# Substitutions in a minibinder against a Capnocytophaga protein

The target was the integron-associated effector binding protein domain-containing protein from Capnocytophaga.

Target sequence: MKIIDTANGDFLLLKDVVINQATTYTQLREQFPDNKYWEVGTGYFWIYFYDIIVEQQKFYVDICFKGEQLNRIIFEFKGIYEKDYSWEDFDEKKELKKKKSYEKWIAKTLGDTEFPWGRVHAFYDPKSCSTGIILNYKEQK

Starting binder sequence: KKLSELPSDERFDAKMRIYEQVAVAQIRQLMKDEGLSLDEAISKWLAEPSYFDVWNEDELKRLFAQ

Backbone model:
Amino acid sequence: MKIIDTANGDFLLLKDVVINQATTYTQLREQFPDNKYWEVGTGYFWIYFYDIIVEQQKFYVDICFKGEQLNRIIFEFKGIYEKDYSWEDFDEKKELKKKKSYEKWIAKTLGDTEFPWGRVHAFYDPKSCSTGIILNYKEQK
Amino acid sequence: KKLSELPSDERFDAKMRIYEQVAVAQIRQLMKDEGLSLDEAISKWLAEPSYFDVWNEDELKRLFAQ
């Protein structure tokens, strides 16, 4: 099973757990009460999932809600790109190489970055000195 | 020891410390480069887009009050 269903934007979090625009913050918190979470105080809410396995690959997955509504999912591969997550070991050139590798994976696996339900792209974020893949879901009225 | 080798709860705490260190360093640089007060620098820094939007203004102020 693919981690992302390109037809509808469903995200395969676990074998029997799919994240989509019907998923609410409260439902996910109740389903995974021991997972780390962060309530920003701005109307945004995060739940964190580590060591998620899909198709024999491990991921780190951060799920963000605006209120109760799914807003974005950020994920990273666990493995070859695990250079460093401390400030002292930060290397922007390695992060940009990581971004290029994620771009190749997106092209190979998804074929596109723009979909009717949203957008998927690799990013480097200088405000966190981190690289990942982001799914941005279009707001529904 | 790499962050990826830590248990999940330790990795979360380490990530949050990295976010704090980056925020503090960048806000201080804005103050120096642009002659801004702390409050002005915090507001300007928060206004810039981020993928990992994990901060509010009151929390950033608390980091500098310690």
């Amino acid at each position: 099973m693919k981690i992302i269903d390109t037809a509808n934007g469903d995200f395969l979090l676990l074998k029997d757990v799919v994240i989509n625009q019907a998923t609410t913050y409260t439902q996910l918190r109740e389903q995974f009460p021991d997972n780390k979470y962060w309530e920003v105080g701005t109307g945004y809410f995060w739940i964190y999932f580590y060591d998620i396995i899909v198709e024999q690959q491990k991921f780190y997955v951060d799920i963000c809600f605006k209120g109760e509504q799914l807003n974005r999912i950020i994920f990273e591969f666990k493995g070859i790109y695990e250079k460093d997550y401390s400030w002292e070991d930060f290397d922007e050139k390695k992060e940009l190489k990581k971004k290029k590798s994620y771009e190749k994976w997106i092209a190979k696996t998804l074929g596109d970055t723009e979909f009717p339900w949203g957008r998927v792209h690799a990013f480097y974020d200088p405000k966190s000195c981190s690289t990942g893949i982001i799914l941005n879901y279009k707001e529904q009225k | 020891k790499k962050l990826s080798e830590l248990p999940s709860d330790e990795r979360f705490d380490a990530k949050m410390r990295i976010y704090e260190q980056v925020a503090v360093a960048q806000i201080r640089q804005l103050m120096k480069d642009e002659g801004l007060s702390l409050d002005e620098a915090i507001s300007k820094w928060l206004a810039e887009p981020s993928y990992f939007d994990v901060w509010n203004e009151d929390e950033l102020k608390r980091l500098f009050a310690q």

All structures and outcomes here were computed predictions, and binding was never measured.

## Phe52Trp

The binder's loop residue Phe52 lay against target Ile74, Phe123, Asp125, Ser128 and Ser130. Tryptophan left predicted binding about the same, so the starting design remained the incumbent, the best so far. The larger ring reached target Trp46 and hydrogen-bonded to Asp62 but lost Ser128 and a backbone bond to Asp125, perhaps an even trade.

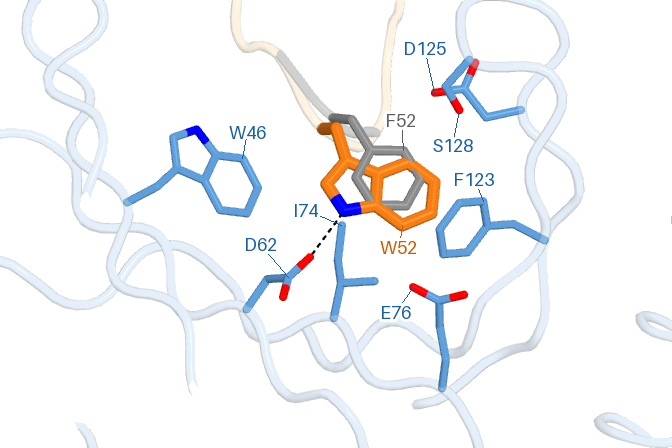
Phe52Trp, with the old side chain gray, the new one orange, and target residues including Trp46, Asp62 and Phe123 blue. Throughout, dashed lines are the polar contacts of just the one model drawn; the text counts only contacts that most of the models share.

## Ile18Phe

Ile18, in the binder's first helix, touched target Tyr85. Phenylalanine was predicted to strengthen binding, and this variant became the incumbent. The ring kept Tyr85 and added target Lys83, Ser86, Trp87, Phe90 and Cys129. Covering more of this aromatic-rich patch probably helped in this setting.

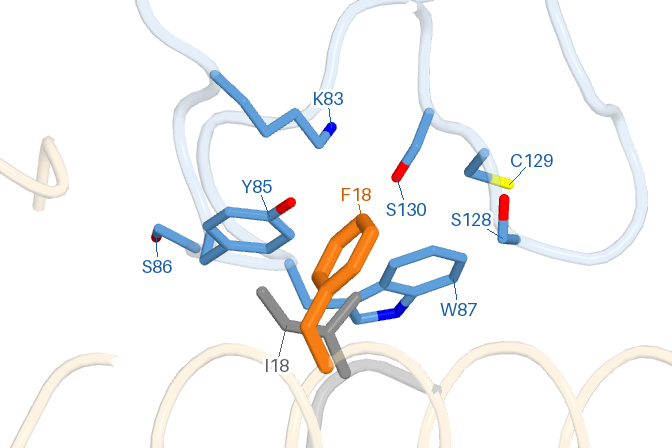
Ile18Phe beside target Tyr85, Trp87 and Cys129.

## Arg11Met/Lys15Glu/Phe18Gly

Along the first helix, Arg11 touched target Tyr50 and Tyr60, Lys15 formed a salt bridge with target Asp62, and Phe18 covered the aromatic patch. Replacing all three gave a far poorer predicted binder. The pose shifted, Met11 had no stable partner, and Glu15 and Gly18 only grazed the target. Reversing a charge near Asp62 and removing the ring were both plausible causes, but could not be separated.

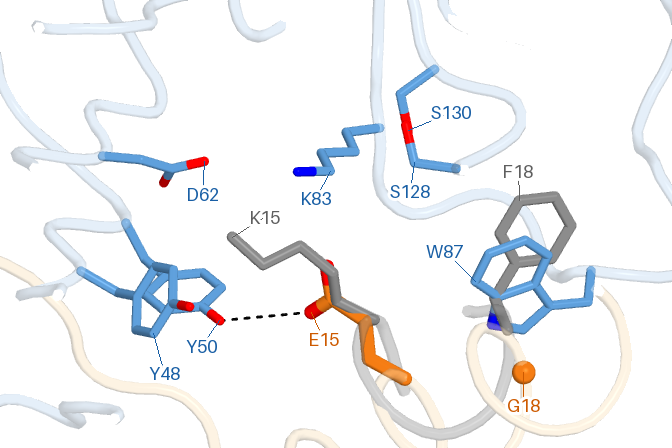
Phe18Gly and Lys15Glu with target Tyr50, Asp62 and Trp87.

## Arg11Gln/Tyr51Leu/Phe52Tyr

Besides Arg11 and Phe52, this variant changed loop residue Tyr51, which hydrogen-bonded to target His121 and rested on Phe123, Asp125 and Ile134. Predicted binding hardly moved. Leu51 lost His121 but kept the backbone bonds to target Arg72 and Asp125. New hydrogen bonds, from Gln11 to target Lys78 and from Tyr52 to target Glu76, may have offset the losses.

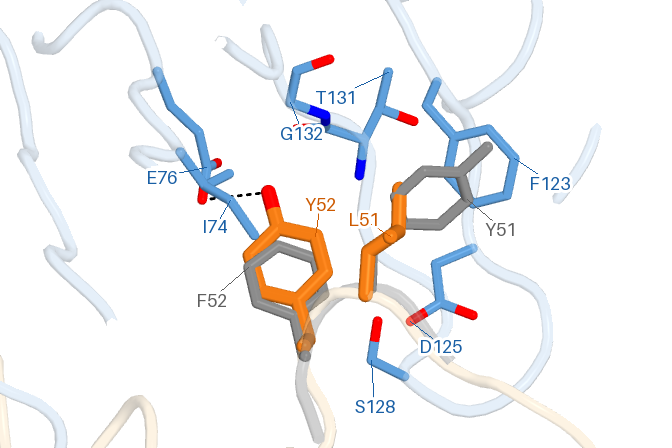
Phe52Tyr and Tyr51Leu near target Glu76, Phe123 and Asp125.

## Trp45Glu

In the second helix, Trp45 leaned on target Lys127 and bonded to it through the backbone. The glutamate variant was an equivalent predicted binder and was not kept. Both interactions survived, suggesting that neither required the indole ring.

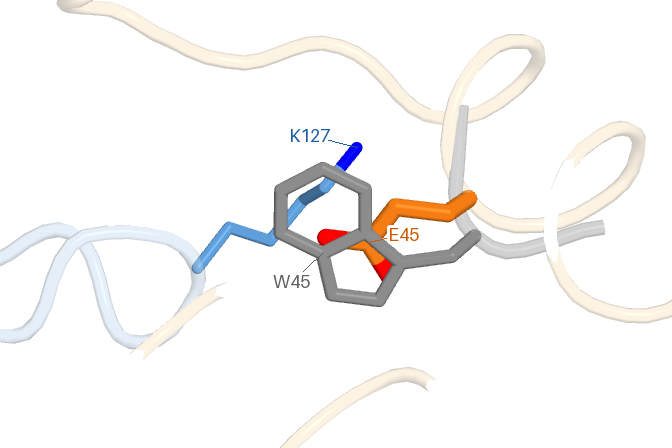
Trp45Glu next to target Lys127.

## Met16His

Met16, in the first helix, contacted target Trp38. Histidine made no real difference to predicted binding. It kept Trp38 and also reached target Tyr48, so either side chain seemed able to sit against this aromatic surface.

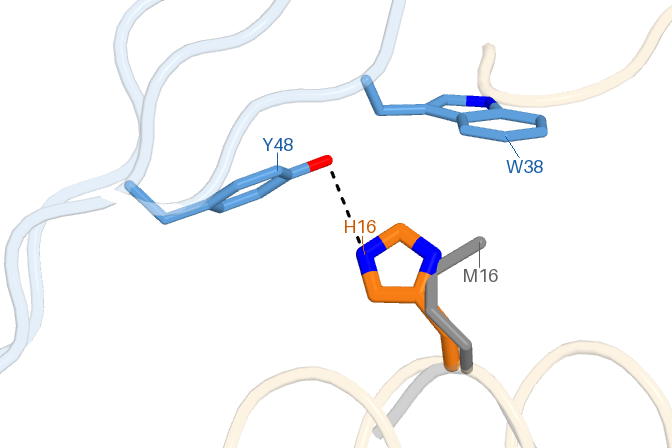
Met16His with target Trp38 and Tyr48.

## Gln26Arg

Further along that helix, Gln26 hydrogen-bonded to the backbone of target Pro126. With arginine, predicted binding stayed level. The new side chain donated the same bond, and its charge apparently added little.

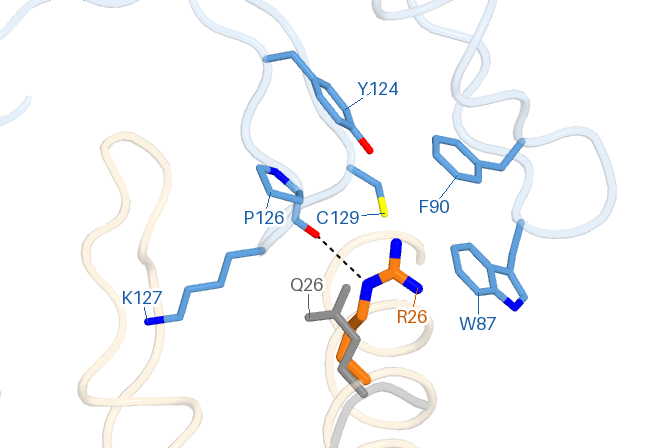
Gln26Arg near target Pro126 and Lys127.

## Arg11Leu/Tyr51Pro

Arg11 lay on target Tyr50 and Tyr60, while Tyr51 bonded to target Arg72, His121 and Asp125. The double substitution was predicted neither to strengthen nor to weaken binding. Leu11 touched both tyrosines, suggesting that a hydrocarbon chain sufficed there. Pro51, lacking a hydroxyl and a backbone NH, lost the His121 and Asp125 bonds but still engaged target Arg72 and Phe123.

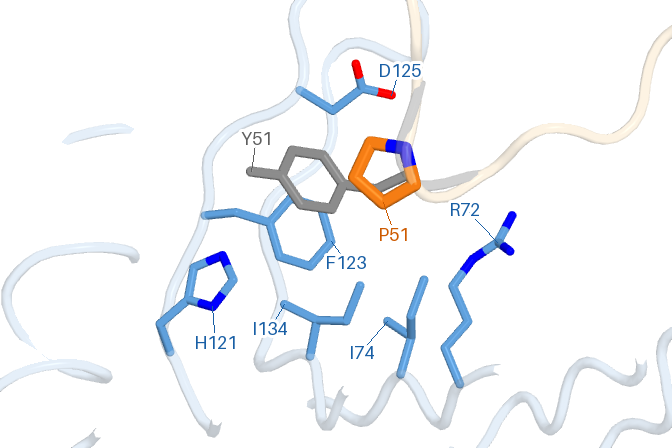
Tyr51Pro among target Arg72, His121, Phe123 and Asp125.

## Ser4Gln/Phe52Leu

Ser4, in the binder's opening loop, touched target Lys78 and made a backbone bond to Glu82, and Phe52 occupied the site around target Ile74 and Phe123. This variant roughly matched the incumbent as a predicted binder. Gln4 had no lasting contact, and Leu52 retained only target Ser128. New contacts from binder Gln21 to target Ser86 and Trp87 may have compensated.

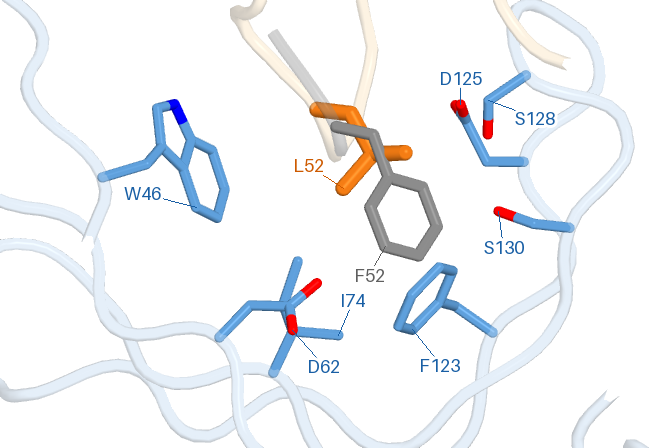
Phe52Leu with target Ile74, Phe123 and Ser128.

## Asp9Asn/Ala14Glu/Leu46Glu

The binder's helical residues Asp9, Ala14 and Leu46 only brushed target Lys36, Tyr85 and Lys127, respectively. Together, the substitutions were predicted to weaken binding. Asn9 and Glu46 stayed peripheral, and Glu14 made no consistent contact. Elsewhere, Arg11 lost target Tyr50 and Phe18 lost target Lys83, but these small changes did not clearly explain the result.

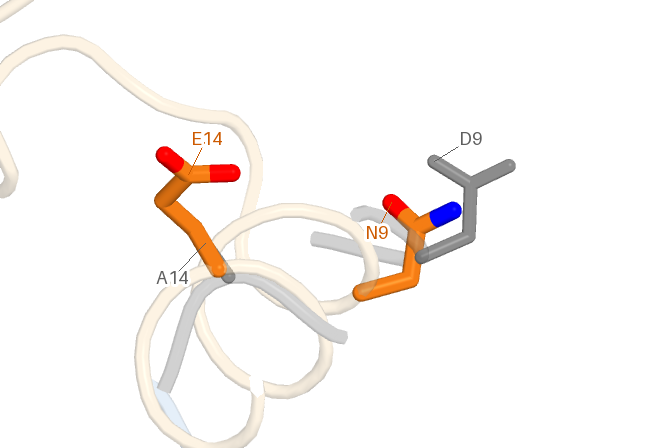
Asp9Asn and Ala14Glu, with no target residue near enough to be drawn.

## Phe12Met/Pro49Trp

Phe12, in the first helix, sat against target Lys36, Tyr48 and Tyr50, and loop residue Pro49 skimmed target Lys127. Predicted binding was essentially unchanged. Met12 kept both tyrosines, probably preserving the useful hydrophobic contact, while Trp49 scarcely reached the target.

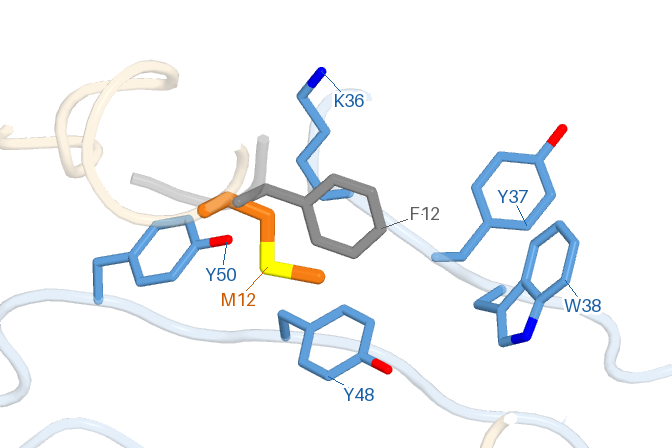
Phe12Met beside target Lys36, Tyr48 and Tyr50.

## Phe18Leu/Phe52Ile

Both binder phenylalanines made broad contacts, Phe18 around target Trp87 and Phe52 around target Phe123. Exchanging them for aliphatic residues gave a comparable predicted binder. Leu18 touched only target Ser86, and Ile52 only target Phe123 and Ser128. The contacts did not explain this tolerance, but neither ring appeared indispensable.

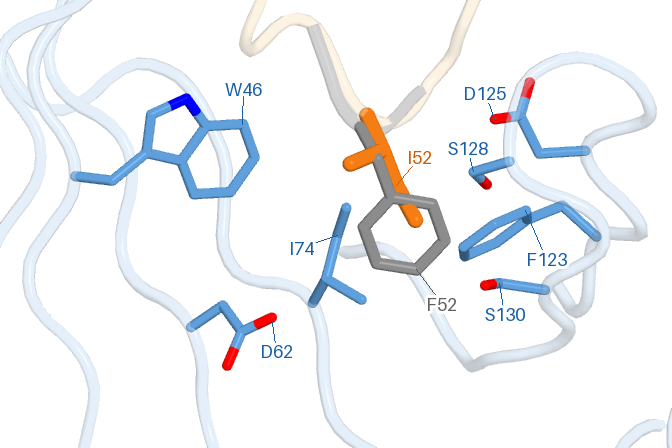
Phe52Ile near target Ile74, Phe123 and Ser128.

## Lys2Trp/Asp53Val

Of these binder loop residues, Lys2 grazed target Asp84 and Asp53 made a backbone hydrogen bond to target Trp46. The variant was a poorer predicted binder. Trp2 found no stable partner, and Val53 exchanged the Trp46 bond for contact with target Trp38. The pose also shifted, and the loss of contacts from binder Leu3, Ser4 and Arg11 may have contributed.

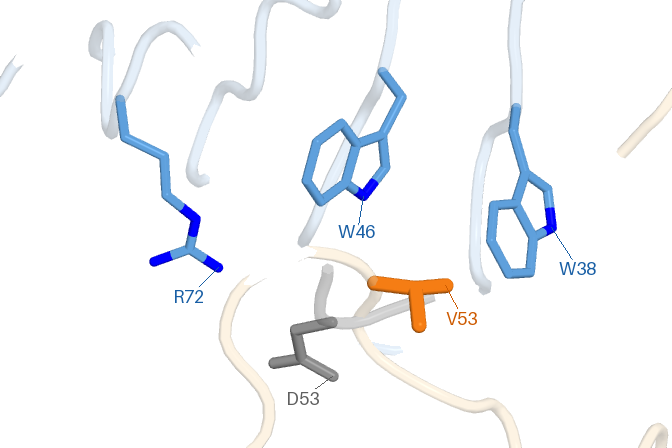
Asp53Val with target Trp38, Trp46 and Arg72.

## Val22Tyr/Trp45Gln/Ser50Trp

Val22, in the first helix, nestled among target Trp87, Ser128 and Cys129. Binder Trp45 and loop residue Ser50 both touched target Lys127, and the serine hydrogen-bonded to target Asp125. The substitutions were predicted to weaken binding greatly. Tyr22 lay on target Pro126 and Lys127 instead, Gln45 disengaged, and Trp50 lost the Asp125 bond. Since position 45 had tolerated glutamate, bulk at 22 or 50 seemed the likelier problem, though neither was tested alone.

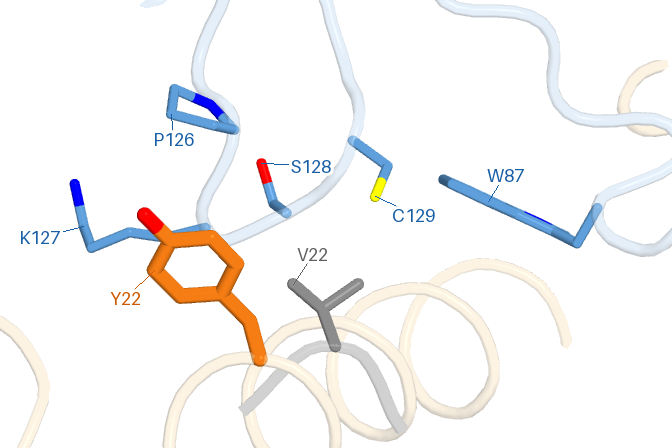
Val22Tyr among target Trp87, Pro126, Lys127 and Cys129.

## Phe12Val/Phe52Arg/Asp53Lys

Phe12 contacted target Lys36, Tyr48 and Tyr50, Phe52 lay by target Ile74 and Phe123, and Asp53 bonded to target Trp46. This combination was a much poorer predicted binder. It could not be placed reliably on the target, so its contacts were unknown. Less hydrophobic packing and added positive charge near target Arg72 were possible causes.

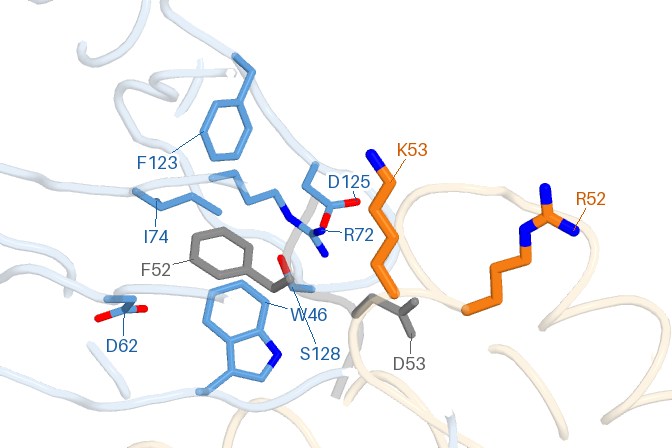
Phe52Arg and Asp53Lys laid onto the incumbent's pose, with target Trp46, Arg72 and Phe123.

## Arg11Val/Trp55Leu

Arg11 rested on target Tyr50 and Tyr60, while loop residue Trp55 made glancing contact with target Val40 and Thr42. The pair was predicted to strengthen binding and joined Phe18 in a new incumbent. Val11 kept Tyr50, and Leu55 just brushed Val40. The benefit may have been indirect: binder Lys15 gained a salt bridge to target Glu76, Ser4 a backbone bond to target Tyr60, and Lys2 a contact with target Glu82, although Asp53 lost its bond to target Trp46. Neither substitution could be credited alone.

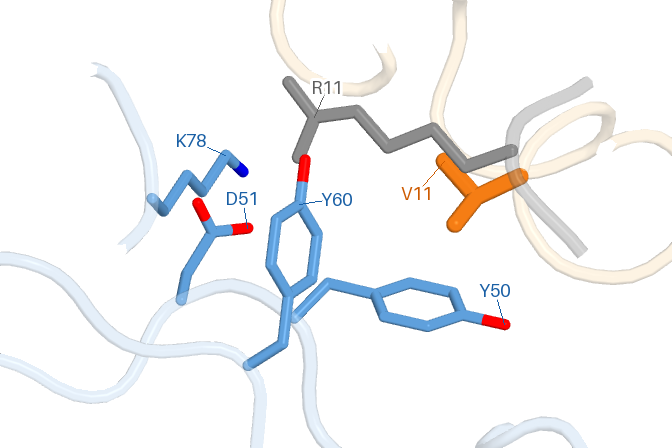
Arg11Val beside target Tyr50 and Tyr60.

## Phe18His

Phe18 still spanned the target patch containing Tyr85, Trp87 and Phe90. Histidine left predicted binding much as it was, and phenylalanine stayed. The smaller ring lay on Trp87 and hydrogen-bonded to the backbone of target Ser128 and Cys129, apparently replacing lost packing with polar contacts.

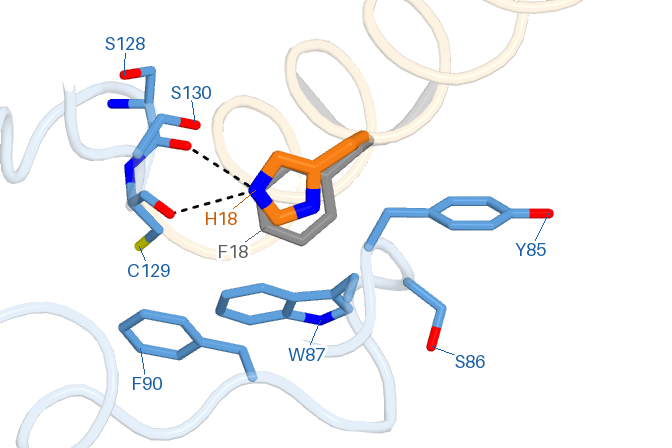
Phe18His with target Trp87, Ser128 and Cys129.

## Ser4Leu

Ser4 now touched target Lys78, made backbone bonds to Tyr60 and Glu82, and also bonded to Glu82 through its hydroxyl. Leucine was predicted to weaken binding. It made only a backbone bond to target Tyr81, and binder Lys2 and Leu3 lost contacts too. Glutamine had been tolerated in an earlier combination, so the cost may have reflected leucine's nonpolar character or serine's larger role in this incumbent.

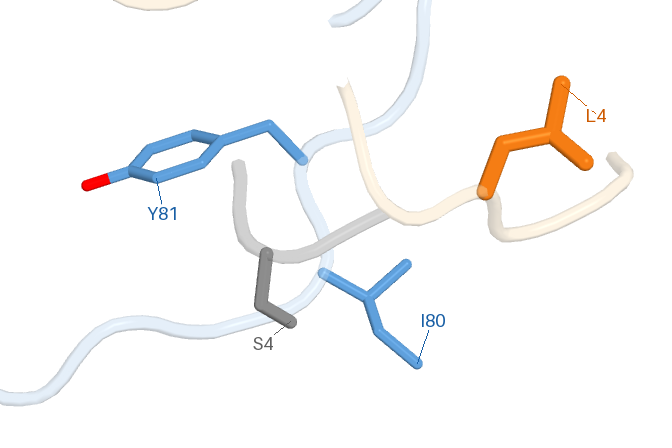
Ser4Leu near target Ile80 and Tyr81, with the old binder laid onto the new pose.

## Phe18Ile/Asp53Gly/Glu59Tyr

Phe18 covered the aromatic patch, Asp53 now formed a salt bridge with target Arg72, and Glu59, in the third helix, had no regular partner. The variant was a better predicted binder and became the incumbent. Ile18 touched only target Trp87, Gly53 gave up the salt bridge, and Tyr59 settled against target Trp38. The new aromatic contact or glycine's backbone freedom may have outweighed the losses, but their effects were not isolated.

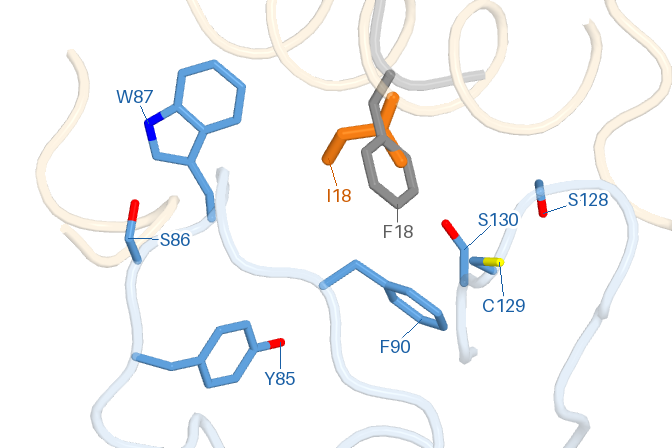
Phe18Ile beside target Tyr85, Trp87 and Cys129.

## The resulting design

That variant was the best overall and a far better predicted binder than the start, with a confidently modelled interface. It carried Arg11Val/Asp53Gly/Trp55Leu/Glu59Tyr, position 18 having returned to isoleucine.

Final binder sequence: KKLSELPSDEVFDAKMRIYEQVAVAQIRQLMKDEGLSLDEAISKWLAEPSYFGVLNEDYLKRLFAQ

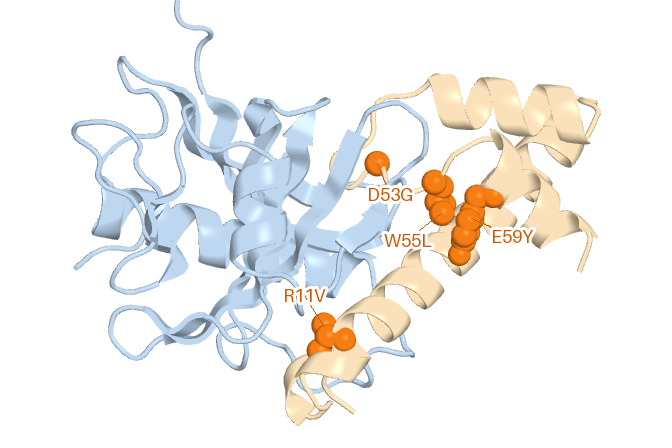
The final complex, with the target pale blue, the binder pale orange, and side chains that differ from the start as orange spheres.

## What this target wants from a binder

Along the binder's first helix, the predictions favored hydrophobic residues facing the target's aromatic rings: Val11 on Tyr50 and Tyr60, Phe12 on Trp38 and Tyr48, and Met16 on Trp38. Among them, positively charged Lys15 paired with target Asp62 and Glu76. Position 18 depended on context. Phenylalanine beat isoleucine as a single substitution, yet histidine and leucine were tolerated, and the best design had isoleucine.

In the binder's long loop, the predictions favored hydrophobic side chains at 51 and 52 against target Phe123 and its neighbors, with considerable freedom of shape. Backbone hydrogen bonds from binder positions 45, 48, 51 and 54 also carried the interface. The best design kept small polar Ser4 and Ser50 beside target Glu82 and Asp125, and compact Val22 against the target's Lys127 loop. It also had glycine at 53, leucine at 55 and a tyrosine at 59 on target Trp38, each supported only in combination.

The clearest single substitution to avoid was leucine at position 4. The predictions also disfavored combinations that reversed the charge at 15 while removing the side chain at 18, put large aromatics at 22 and 50, placed positive charges at 52 and 53, paired tryptophan at 2 with valine at 53, or added glutamates at 14 and 46.